Designing a minibinder against RimM

The chemical problem at this site is to cover exposed hydrophobic side chains while also satisfying the charged and polar groups around them. The target is the ribosome maturation factor RimM from Saprospira, possibly a single domain of it, and the binder is a helical protein of 64 residues. Every structure and outcome here reflects how a prediction model sees the interface, and none comes from the bench.

Target sequence: MSAGFVELGKTLKPHHIKGALKAQLEEGYVPSLEAAAAVFIEHQGQKIPFFLEELESGKTWIIKLEGIDDRDQAEQWSRKTLYLREKDLLEGAAPISGLAFDFLIGFHLLDEELGDLGEIIDLIELPQQEMAVLNIEEKEVLVPLHEDLIVEILEAQKQIIMQLPEGLLDL

Starting binder: QYIYYYYSFLREIIESGNYDEEIVEEQAKQQLDPKDAKRALELFKIFEENGDLSLFSYFLEQLQ

Folding the sequences together gives this model.
Amino acid sequence: MSAGFVELGKTLKPHHIKGALKAQLEEGYVPSLEAAAAVFIEHQGQKIPFFLEELESGKTWIIKLEGIDDRDQAEQWSRKTLYLREKDLLEGAAPISGLAFDFLIGFHLLDEELGDLGEIIDLIELPQQEMAVLNIEEKEVLVPLHEDLIVEILEAQKQIIMQLPEGLLDL
Amino acid sequence: QYIYYYYSFLREIIESGNYDEEIVEEQAKQQLDPKDAKRALELFKIFEENGDLSLFSYFLEQLQ
Repeated sequence: MSAGFVELGKTLKPHHIKGALKAQLEEGYVPSLEAAAAVFIEHQGQKIPFFLEELESGKTWIIKLEGIDDRDQAEQWSRKTLYLREKDLLEGAAPISGLAFDFLIGFHLLDEELGDLGEIIDLIELPQQEMAVLNIEEKEVLVPLHEDLIVEILEAQKQIIMQLPEGLLDL
Repeated sequence: QYIYYYYSFLREIIESGNYDEEIVEEQAKQQLDPKDAKRALELFKIFEENGDLSLFSYFLEQLQ
């Protein structure tokens, strides 16, 4: 199931009457989606290929796929996980959100203003947000791993660069 | 029931039992307009690379 594929996002509810779907997409993969030969929807344990017709940005994404051409068909494909093949990813494509952060344990968290804050020693999964745990001056500090706060992940250097809100560390 | 002719074209070729990428490409260029010919070939490659072409029948059932 997971070999050779990456999670792109999820379809949501139908959009209008001609088969388009609202979608939640990993923005780091959107250029790859637009270039890919196909996008895949997981259905009953299979990854089913579809060709992209249109993609519109907004508060949520709107995706139109060939073969899904009315509201009833769109409903059938609602709330499904979307995938891209790894071979269809553009060079340098990387996720920013929606992926497990377990590989960050052992990375150093660098704030753009405060510098190196130390090693991430653990992760805490909350219902809508993953938190990095650091020890700073013998105190546990929780840092939200929200995509808006992540500037860059340097995997080879084992560093994550973030821009933390003022006052986060004053606790 | 399928609104894209390349689905029907590809089904017929696969059911014939005599196919490979070169045969699909040549026959698609002869029978389909350029856009549909490209789609047919891409779909064939996807099913051939990612598994058994029997998955194609399953795919068609999901589009009804």

The target presents a nonpolar stretch of Ile48, Pro49, Phe50 and Phe51, with acidic Glu53 and Glu66 at one edge and basic Arg85 and Lys87 at another. The binder meets it with helices 1, 3 and 4. Each variant makes one or more swaps in the running best, initially the starting binder, and is compared with it.

1. R39M ranks far lower. In helix 3, the binder's Arg39 lies against the target's Phe51 and forms a salt bridge with its Glu66. Methionine keeps a long, flexible chain but has no charge, and the model can no longer place the binder with confidence. The likely inference is that nonpolar contact alone cannot replace the ion pair.

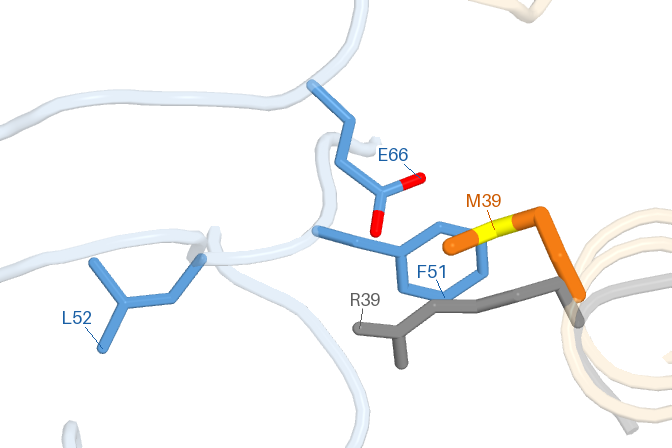
R39M overlaid on the earlier pose near target Phe51, Leu52 and Glu66, with the old side chain gray, the new one orange and target residues blue. Only one of the repeated predictions is pictured each time, with dashes for its possible hydrogen bonds; the text counts only contacts that most of the models share.

2. With Y7N and I46Q, the modelled interaction gets much weaker. The binder's Tyr7, in helix 1, only grazes target Glu66 and Gly67, whereas its Ile46, in helix 3, rests on target Phe40 and Pro49. No reliable pose emerges for the variant. A polar amide is plausibly a poor cover for those nonpolar rings, but the two swaps cannot be judged separately.

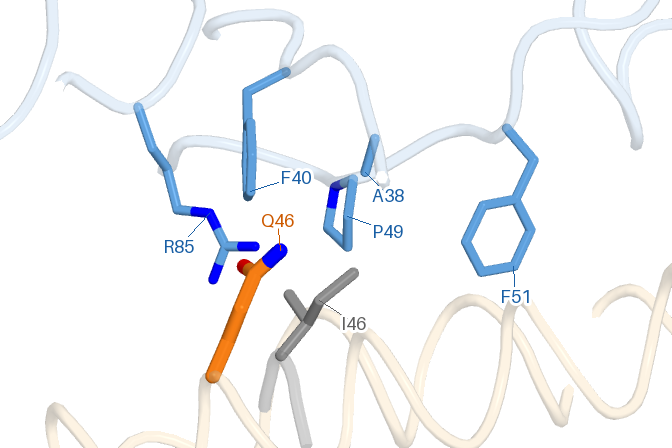
I46Q overlaid on the earlier pose, with target Phe40, Pro49 and Phe51 among the residues drawn.

3. Q64M ranks lower. Gln64 is the binder's C-terminal residue, in a loop with no consistent contact to the target, yet methionine here leaves the binder's placement uncertain. The contacts do not explain this result.

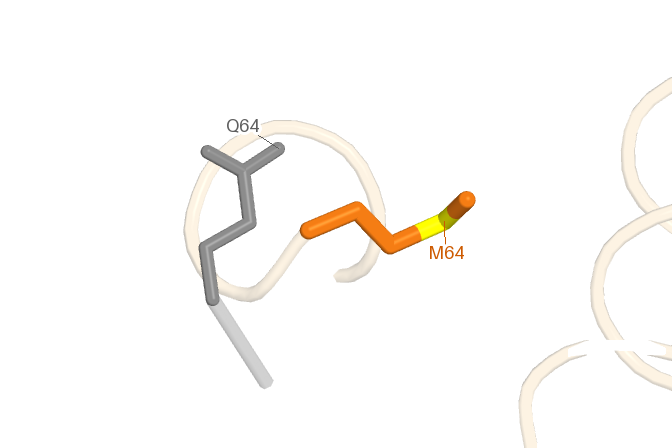
Q64M overlaid on the earlier pose, with no target residue near enough to draw.

4. The variant with L43S and Y58W is predicted to bind more weakly. The binder's Leu43, in helix 3, covers target Pro49 and Phe51. Its Tyr58, in helix 4, hydrogen bonds to target Gln44 and lies along Gln46 and Ile48. Serine removes most of a hydrophobic side chain, while tryptophan needs more room than tyrosine. Either could account for the lack of a dependable pose.

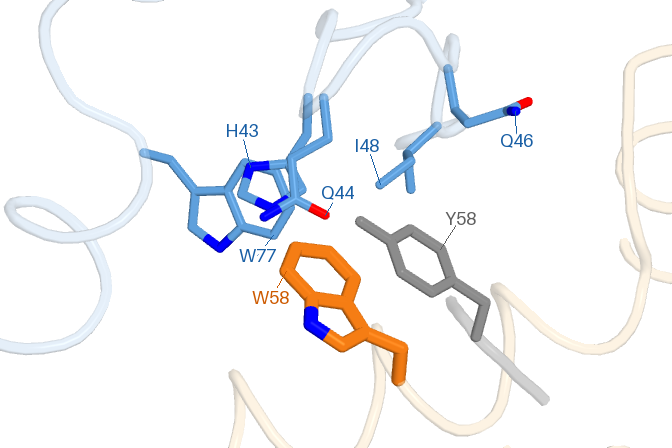
Y58W beside target His43, Gln44, Gln46, Ile48 and Trp77.

5. Combining R39M and Q64M makes the modelled interaction much weaker. The binder again lacks the arginine that pairs with target Glu66, and the model settles on no convincing arrangement. Each swap ranks lower alone, and neither compensates for the other. The starting binder is still the running best.

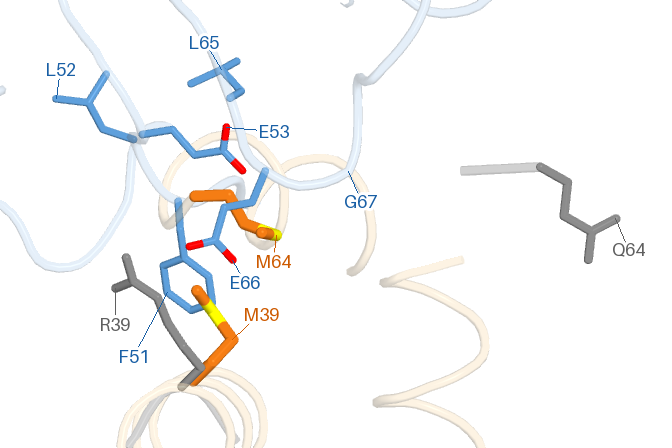
R39M and Q64M overlaid on the earlier pose, with target Phe51, Glu53 and Glu66 among the residues drawn.

6. Y6K with L63F ranks far higher. In helix 1, the binder's Tyr6 touches target Phe51 and hydrogen bonds to Glu66, whereas Lys6 forms a salt bridge with that glutamate. In helix 4, Leu63 meets target Phe50 and Gly67, while the larger Phe63 lies against target Ile48 and Phe50.

The pose also shifts. The binder's Tyr4 gives up target Glu53, Glu66 and Gly67, its Ile3 takes over the contact with the latter two, and its Tyr7 gains a hydrogen bond to Glu66. A cation beside an acid and a ring against a hydrophobic patch both make chemical sense, but neither can be given the credit alone. Both swaps enter the running best.

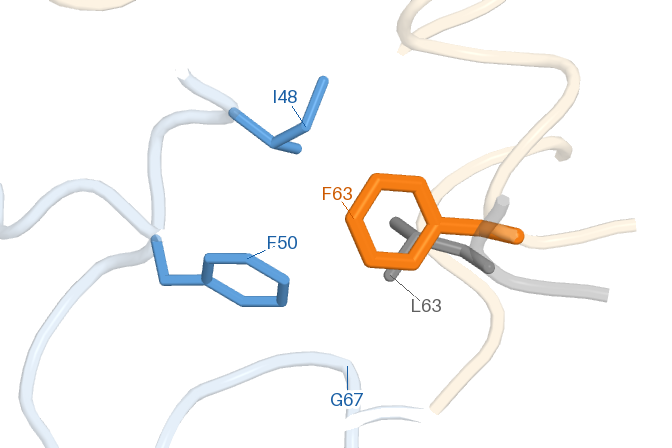
L63F beside target Ile48, Phe50 and Gly67.

7. Y58F leaves the ranking essentially unchanged. Removing the hydroxyl from the binder's Tyr58 costs the hydrogen bond to target Gln44, but the ring still lies against Gln44, Gln46 and Ile48, and the binder's Leu55 picks up contact with target Gln46. The hydrogen bond seems dispensable, perhaps because water can satisfy an exposed amide equally well. The swap is not adopted here.

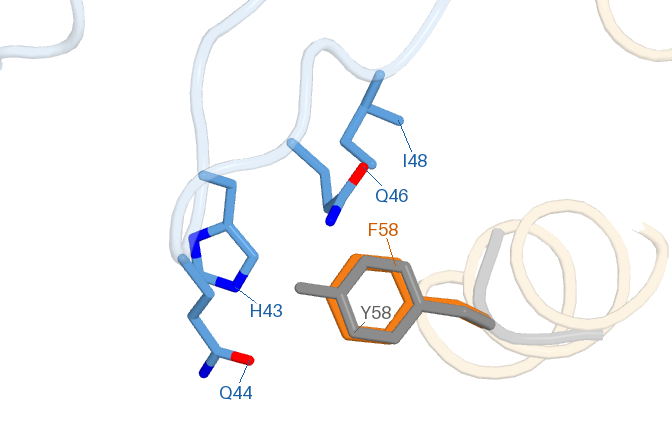
Y58F beside target His43, Gln44, Gln46 and Ile48.

8. With E42I, D52M and Y58F, the binder is predicted to bind more tightly. In helix 3, the binder's Glu42 touches target Ala37 and Phe51, and Ile42 keeps only Phe51, now meeting its ring with a wholly nonpolar side chain. In helix 4, Asp52 has no lasting contact and Met52 just brushes target Lys47. Phe58 and Leu55 behave as in the previous variant.

The gain comes even though the binder's Arg39 loses a hydrogen bond to the backbone of target Leu52 and its Phe63 leaves target Ile48. Since Y58F alone makes no real difference, the benefit probably involves one or both of the other swaps. All three are carried forward.

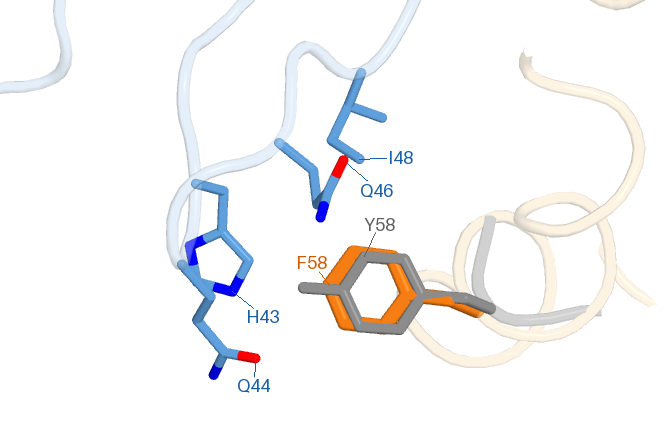
Y58F in the three-swap variant, with target His43, Gln44, Gln46 and Ile48.

9. I3K ranks far lower. The binder's Ile3 sits against target Glu66 and Gly67, and with lysine there the model finds no trustworthy pose. A nearby acid might seem to invite a cation, but the binder's Lys6 and Arg39 already pair with Glu66. This position may instead need a compact nonpolar group to fit against the target's loop.

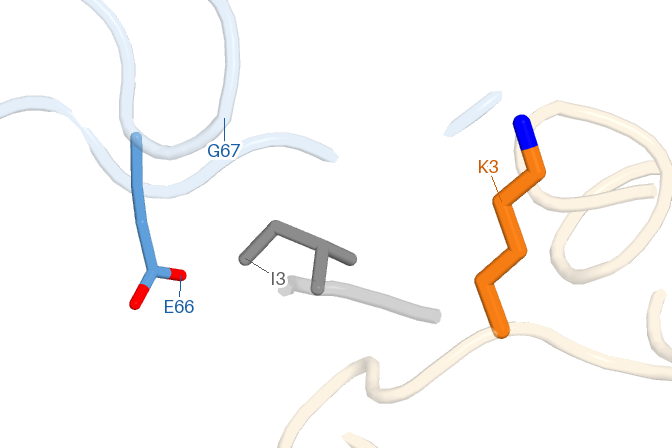
I3K overlaid on the earlier pose near target Glu66 and Gly67.

10. R39Y is predicted to bind much more weakly. In the running best, the binder's Arg39 leans on target Phe51 and Glu66 and forms salt bridges with both Glu53 and Glu66. Tyrosine offers a ring and a hydrogen bond donor, yet the pose becomes uncertain. Like methionine, it is uncharged, which strengthens the inference that this position needs arginine's positive charge.

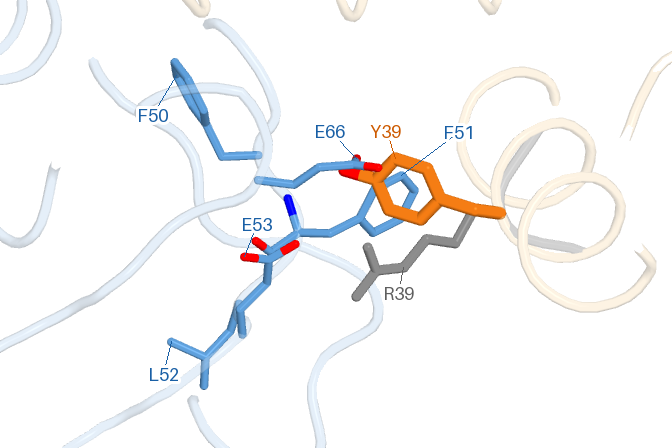
R39Y overlaid on the earlier pose, with target Phe51, Glu53 and Glu66 among the residues drawn.

11. After F47L, the modelled interaction gets weaker. The binder's Phe47, in helix 3, rests on target Pro49, which the smaller leucine hardly reaches. Elsewhere, binder Phe58 loses target Ile48, while binder Ile3 gains target Phe50 and binder Tyr4 gains target Ile48 and a hydrogen bond to the Pro49 backbone. These gains do not compensate. Aromatic faces pair well with proline rings, which may be why phenylalanine is preferred.

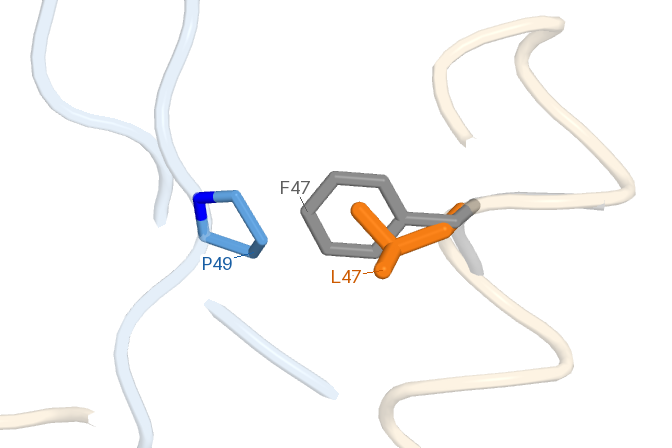
F47L beside target Pro49.

12. N50E ranks higher. The binder's Asn50, in helix 3, makes only glancing contact with target Phe5 and Arg85. Glutamate is longer and negatively charged, and it both lies along Arg85 and forms a salt bridge with it. Because this is a single swap, the new ion pair is the likely source of the gain. Glu50 joins the running best, next to the binder's Glu49, which pairs with target Arg85 and Lys87.

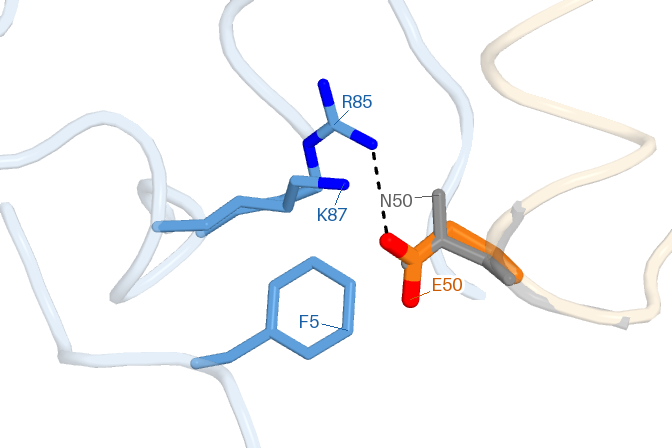
N50E beside target Phe5, Arg85 and Lys87.

13. The pair Y7H and L55D makes the modelled interaction much weaker. The binder's Tyr7 hydrogen bonds to target Glu66, but the shorter His7 keeps no regular contact. In helix 4, Leu55 lies against target Gln46, which Asp55 scarcely meets. The binder also loses the salt bridge from Arg39 to target Glu53 and the contact of Ile46 with target Ala37.

In return, binder Phe63 regains target Ile48, and binder Asp36 is no longer close to the like-charged target Glu66, but this is not enough. Weaker anchoring at the acidic edge may be responsible, though neither swap is isolated.

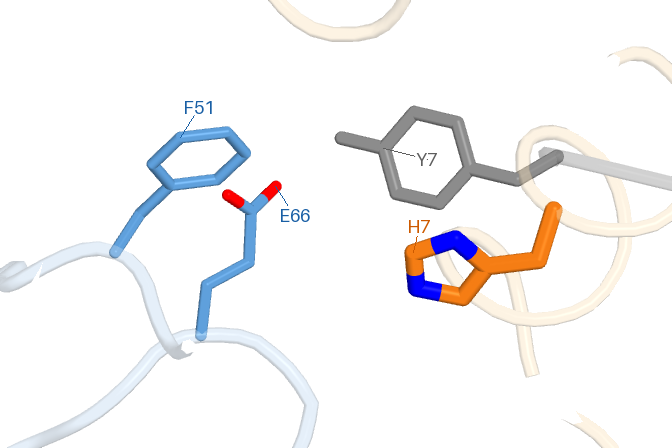
Y7H near target Phe51 and Glu66.

14. L55N ranks about the same. The binder's Leu55 makes nonpolar contact with target Gln46, and Asn55 replaces this with a hydrogen bond to the same residue. Glutamine has both a hydrocarbon stem and an amide tip, so either kind of partner appears acceptable. Leucine stays in the running best.

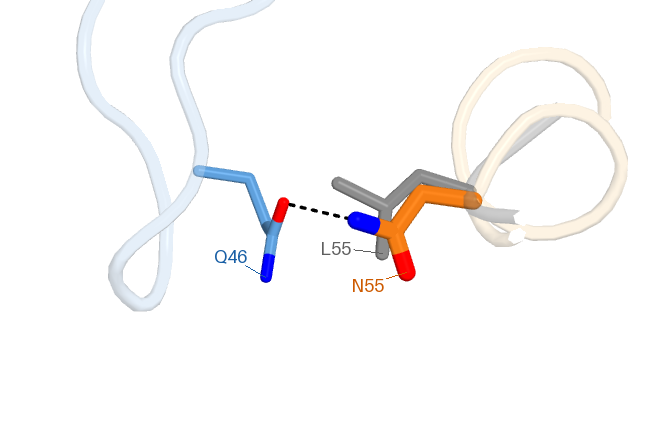
L55N beside target Gln46.

15. I42Y is predicted to bind more weakly. The binder's Ile42 touches only target Phe51. Tyr42 keeps that contact, adds target Ala38 and hydrogen bonds to the backbone of target Ala36. Binder Arg39 also recovers its hydrogen bond to the target's Leu52 backbone, while binder Ile46 loses target Ala37. The bulkier ring may disturb the fit of helix 3, though the contacts give no clear explanation. More contacts need not mean a higher rank.

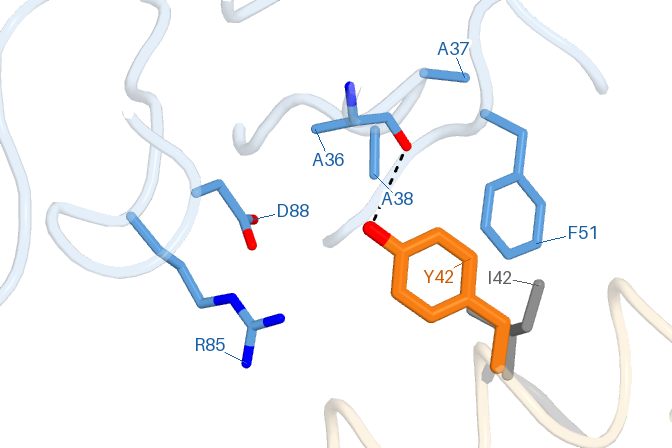
I42Y with target Ala36, Ala37, Ala38 and Phe51 among the residues drawn.

16. R39Y together with I46M ranks far lower. The first swap removes the binder's salt bridges from position 39 to target Glu53 and Glu66. The second puts a flexible chain where the branched Ile46 meets target Ala37 and Phe40. The model cannot dock this variant reliably, but the same is true of R39Y alone, so we learn little about methionine at position 46.

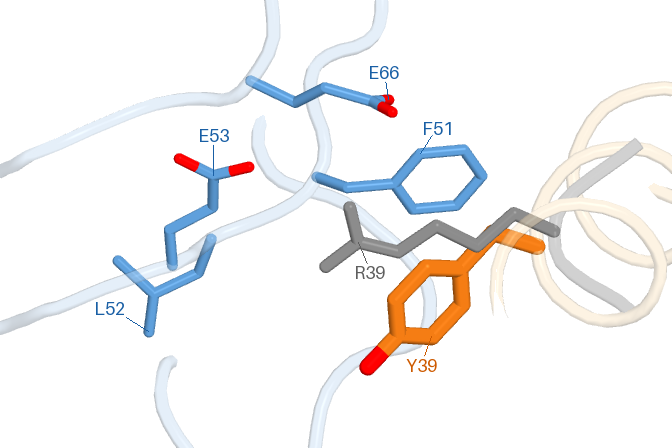
R39Y overlaid on the earlier pose near target Phe51, Leu52, Glu53 and Glu66.

17. With E50W and F58Y, the modelled interaction gets much weaker. Tryptophan removes the binder's salt bridge from Glu50 to target Arg85, while tyrosine restores a hydroxyl to the ring lying against target Gln44, Gln46 and Ile48. The resulting pose is uncertain. Tyrosine and phenylalanine rank alike at position 58 in an earlier background, so suspicion falls on the bulky, uncharged Trp50, although it is not tested alone.

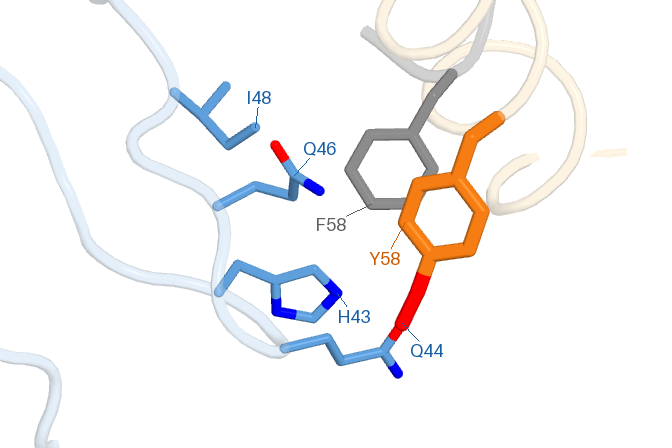
F58Y beside target His43, Gln44, Gln46 and Ile48.

18. Y5P ranks far lower. Neither tyrosine nor proline at binder position 5 stays in contact with the target, but the neighbors rearrange. Binder Ile3 moves from target Glu66 and Gly67 to Ile48 and Phe50, binder Tyr4 hydrogen bonds to the target's Pro49 backbone, and binder Ile46 loses target Ala37. Proline lacks a backbone NH and restricts the chain, so it probably distorts helix 1 and displaces the residues that do meet the target.

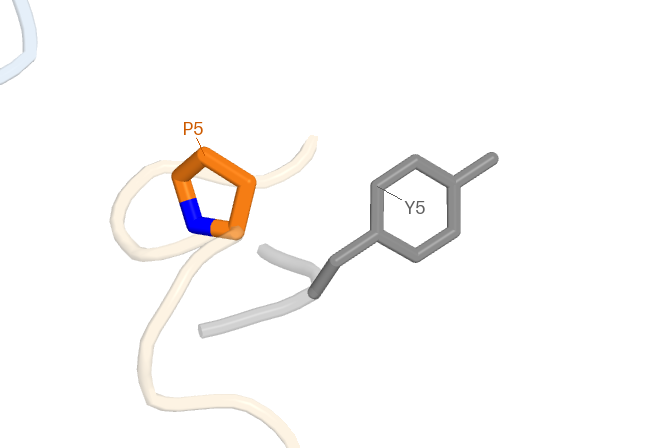
Y5P, with no target residue near enough to draw.

The best design overall is variant 12, which carries Y6K, E42I, N50E, D52M, Y58F and L63F. It ranks far higher than the starting binder, and its predicted interface is confident.

Final binder: QYIYYKYSFLREIIESGNYDEEIVEEQAKQQLDPKDAKRALILFKIFEEEGMLSLFSFFLEQFQ

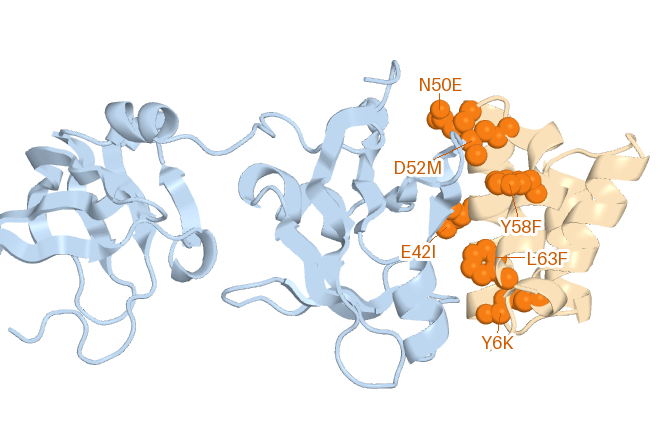
The whole final complex, with the target pale blue, the binder pale orange and side chains that differ from the start shown as orange spheres.

For this target, the predictions favor a hydrophobic center with complementary charges at its edges. At the acidic edge, they favor binder Arg39 pairing with target Glu53 and Glu66. The binder's Lys6 and Tyr7 also engage Glu66, and its Ile3 fits against Glu66 and Gly67. At the basic edge, they favor acidic side chains, with binder Glu49 and Glu50 facing target Arg85 and Glu49 also reaching Lys87.

In the center, the favored design uses aliphatic side chains at binder positions 42, 43 and 46 to cover target Phe51, Pro49, Phe40 and Ala37. Its aromatic rings at 47, 58, 59 and 63 cover target Ile48, Pro49 and Phe50, although only some of these positions are tested singly. Binder Gln62 adds a hydrogen bond to target His43 and a contact with Trp77. There is some freedom near target Gln44 and Gln46, where binder position 58 accepts phenylalanine or tyrosine and position 55 accepts leucine or asparagine.

The predictions argue against an uncharged residue at binder position 39, lysine at 3, proline at 5, tyrosine at 42, leucine at 47 and, for unclear reasons, methionine at 64. On the weaker evidence of paired swaps, they also discourage polar residues at 43 and 46, tryptophan at 50, and shorter side chains in place of Tyr7.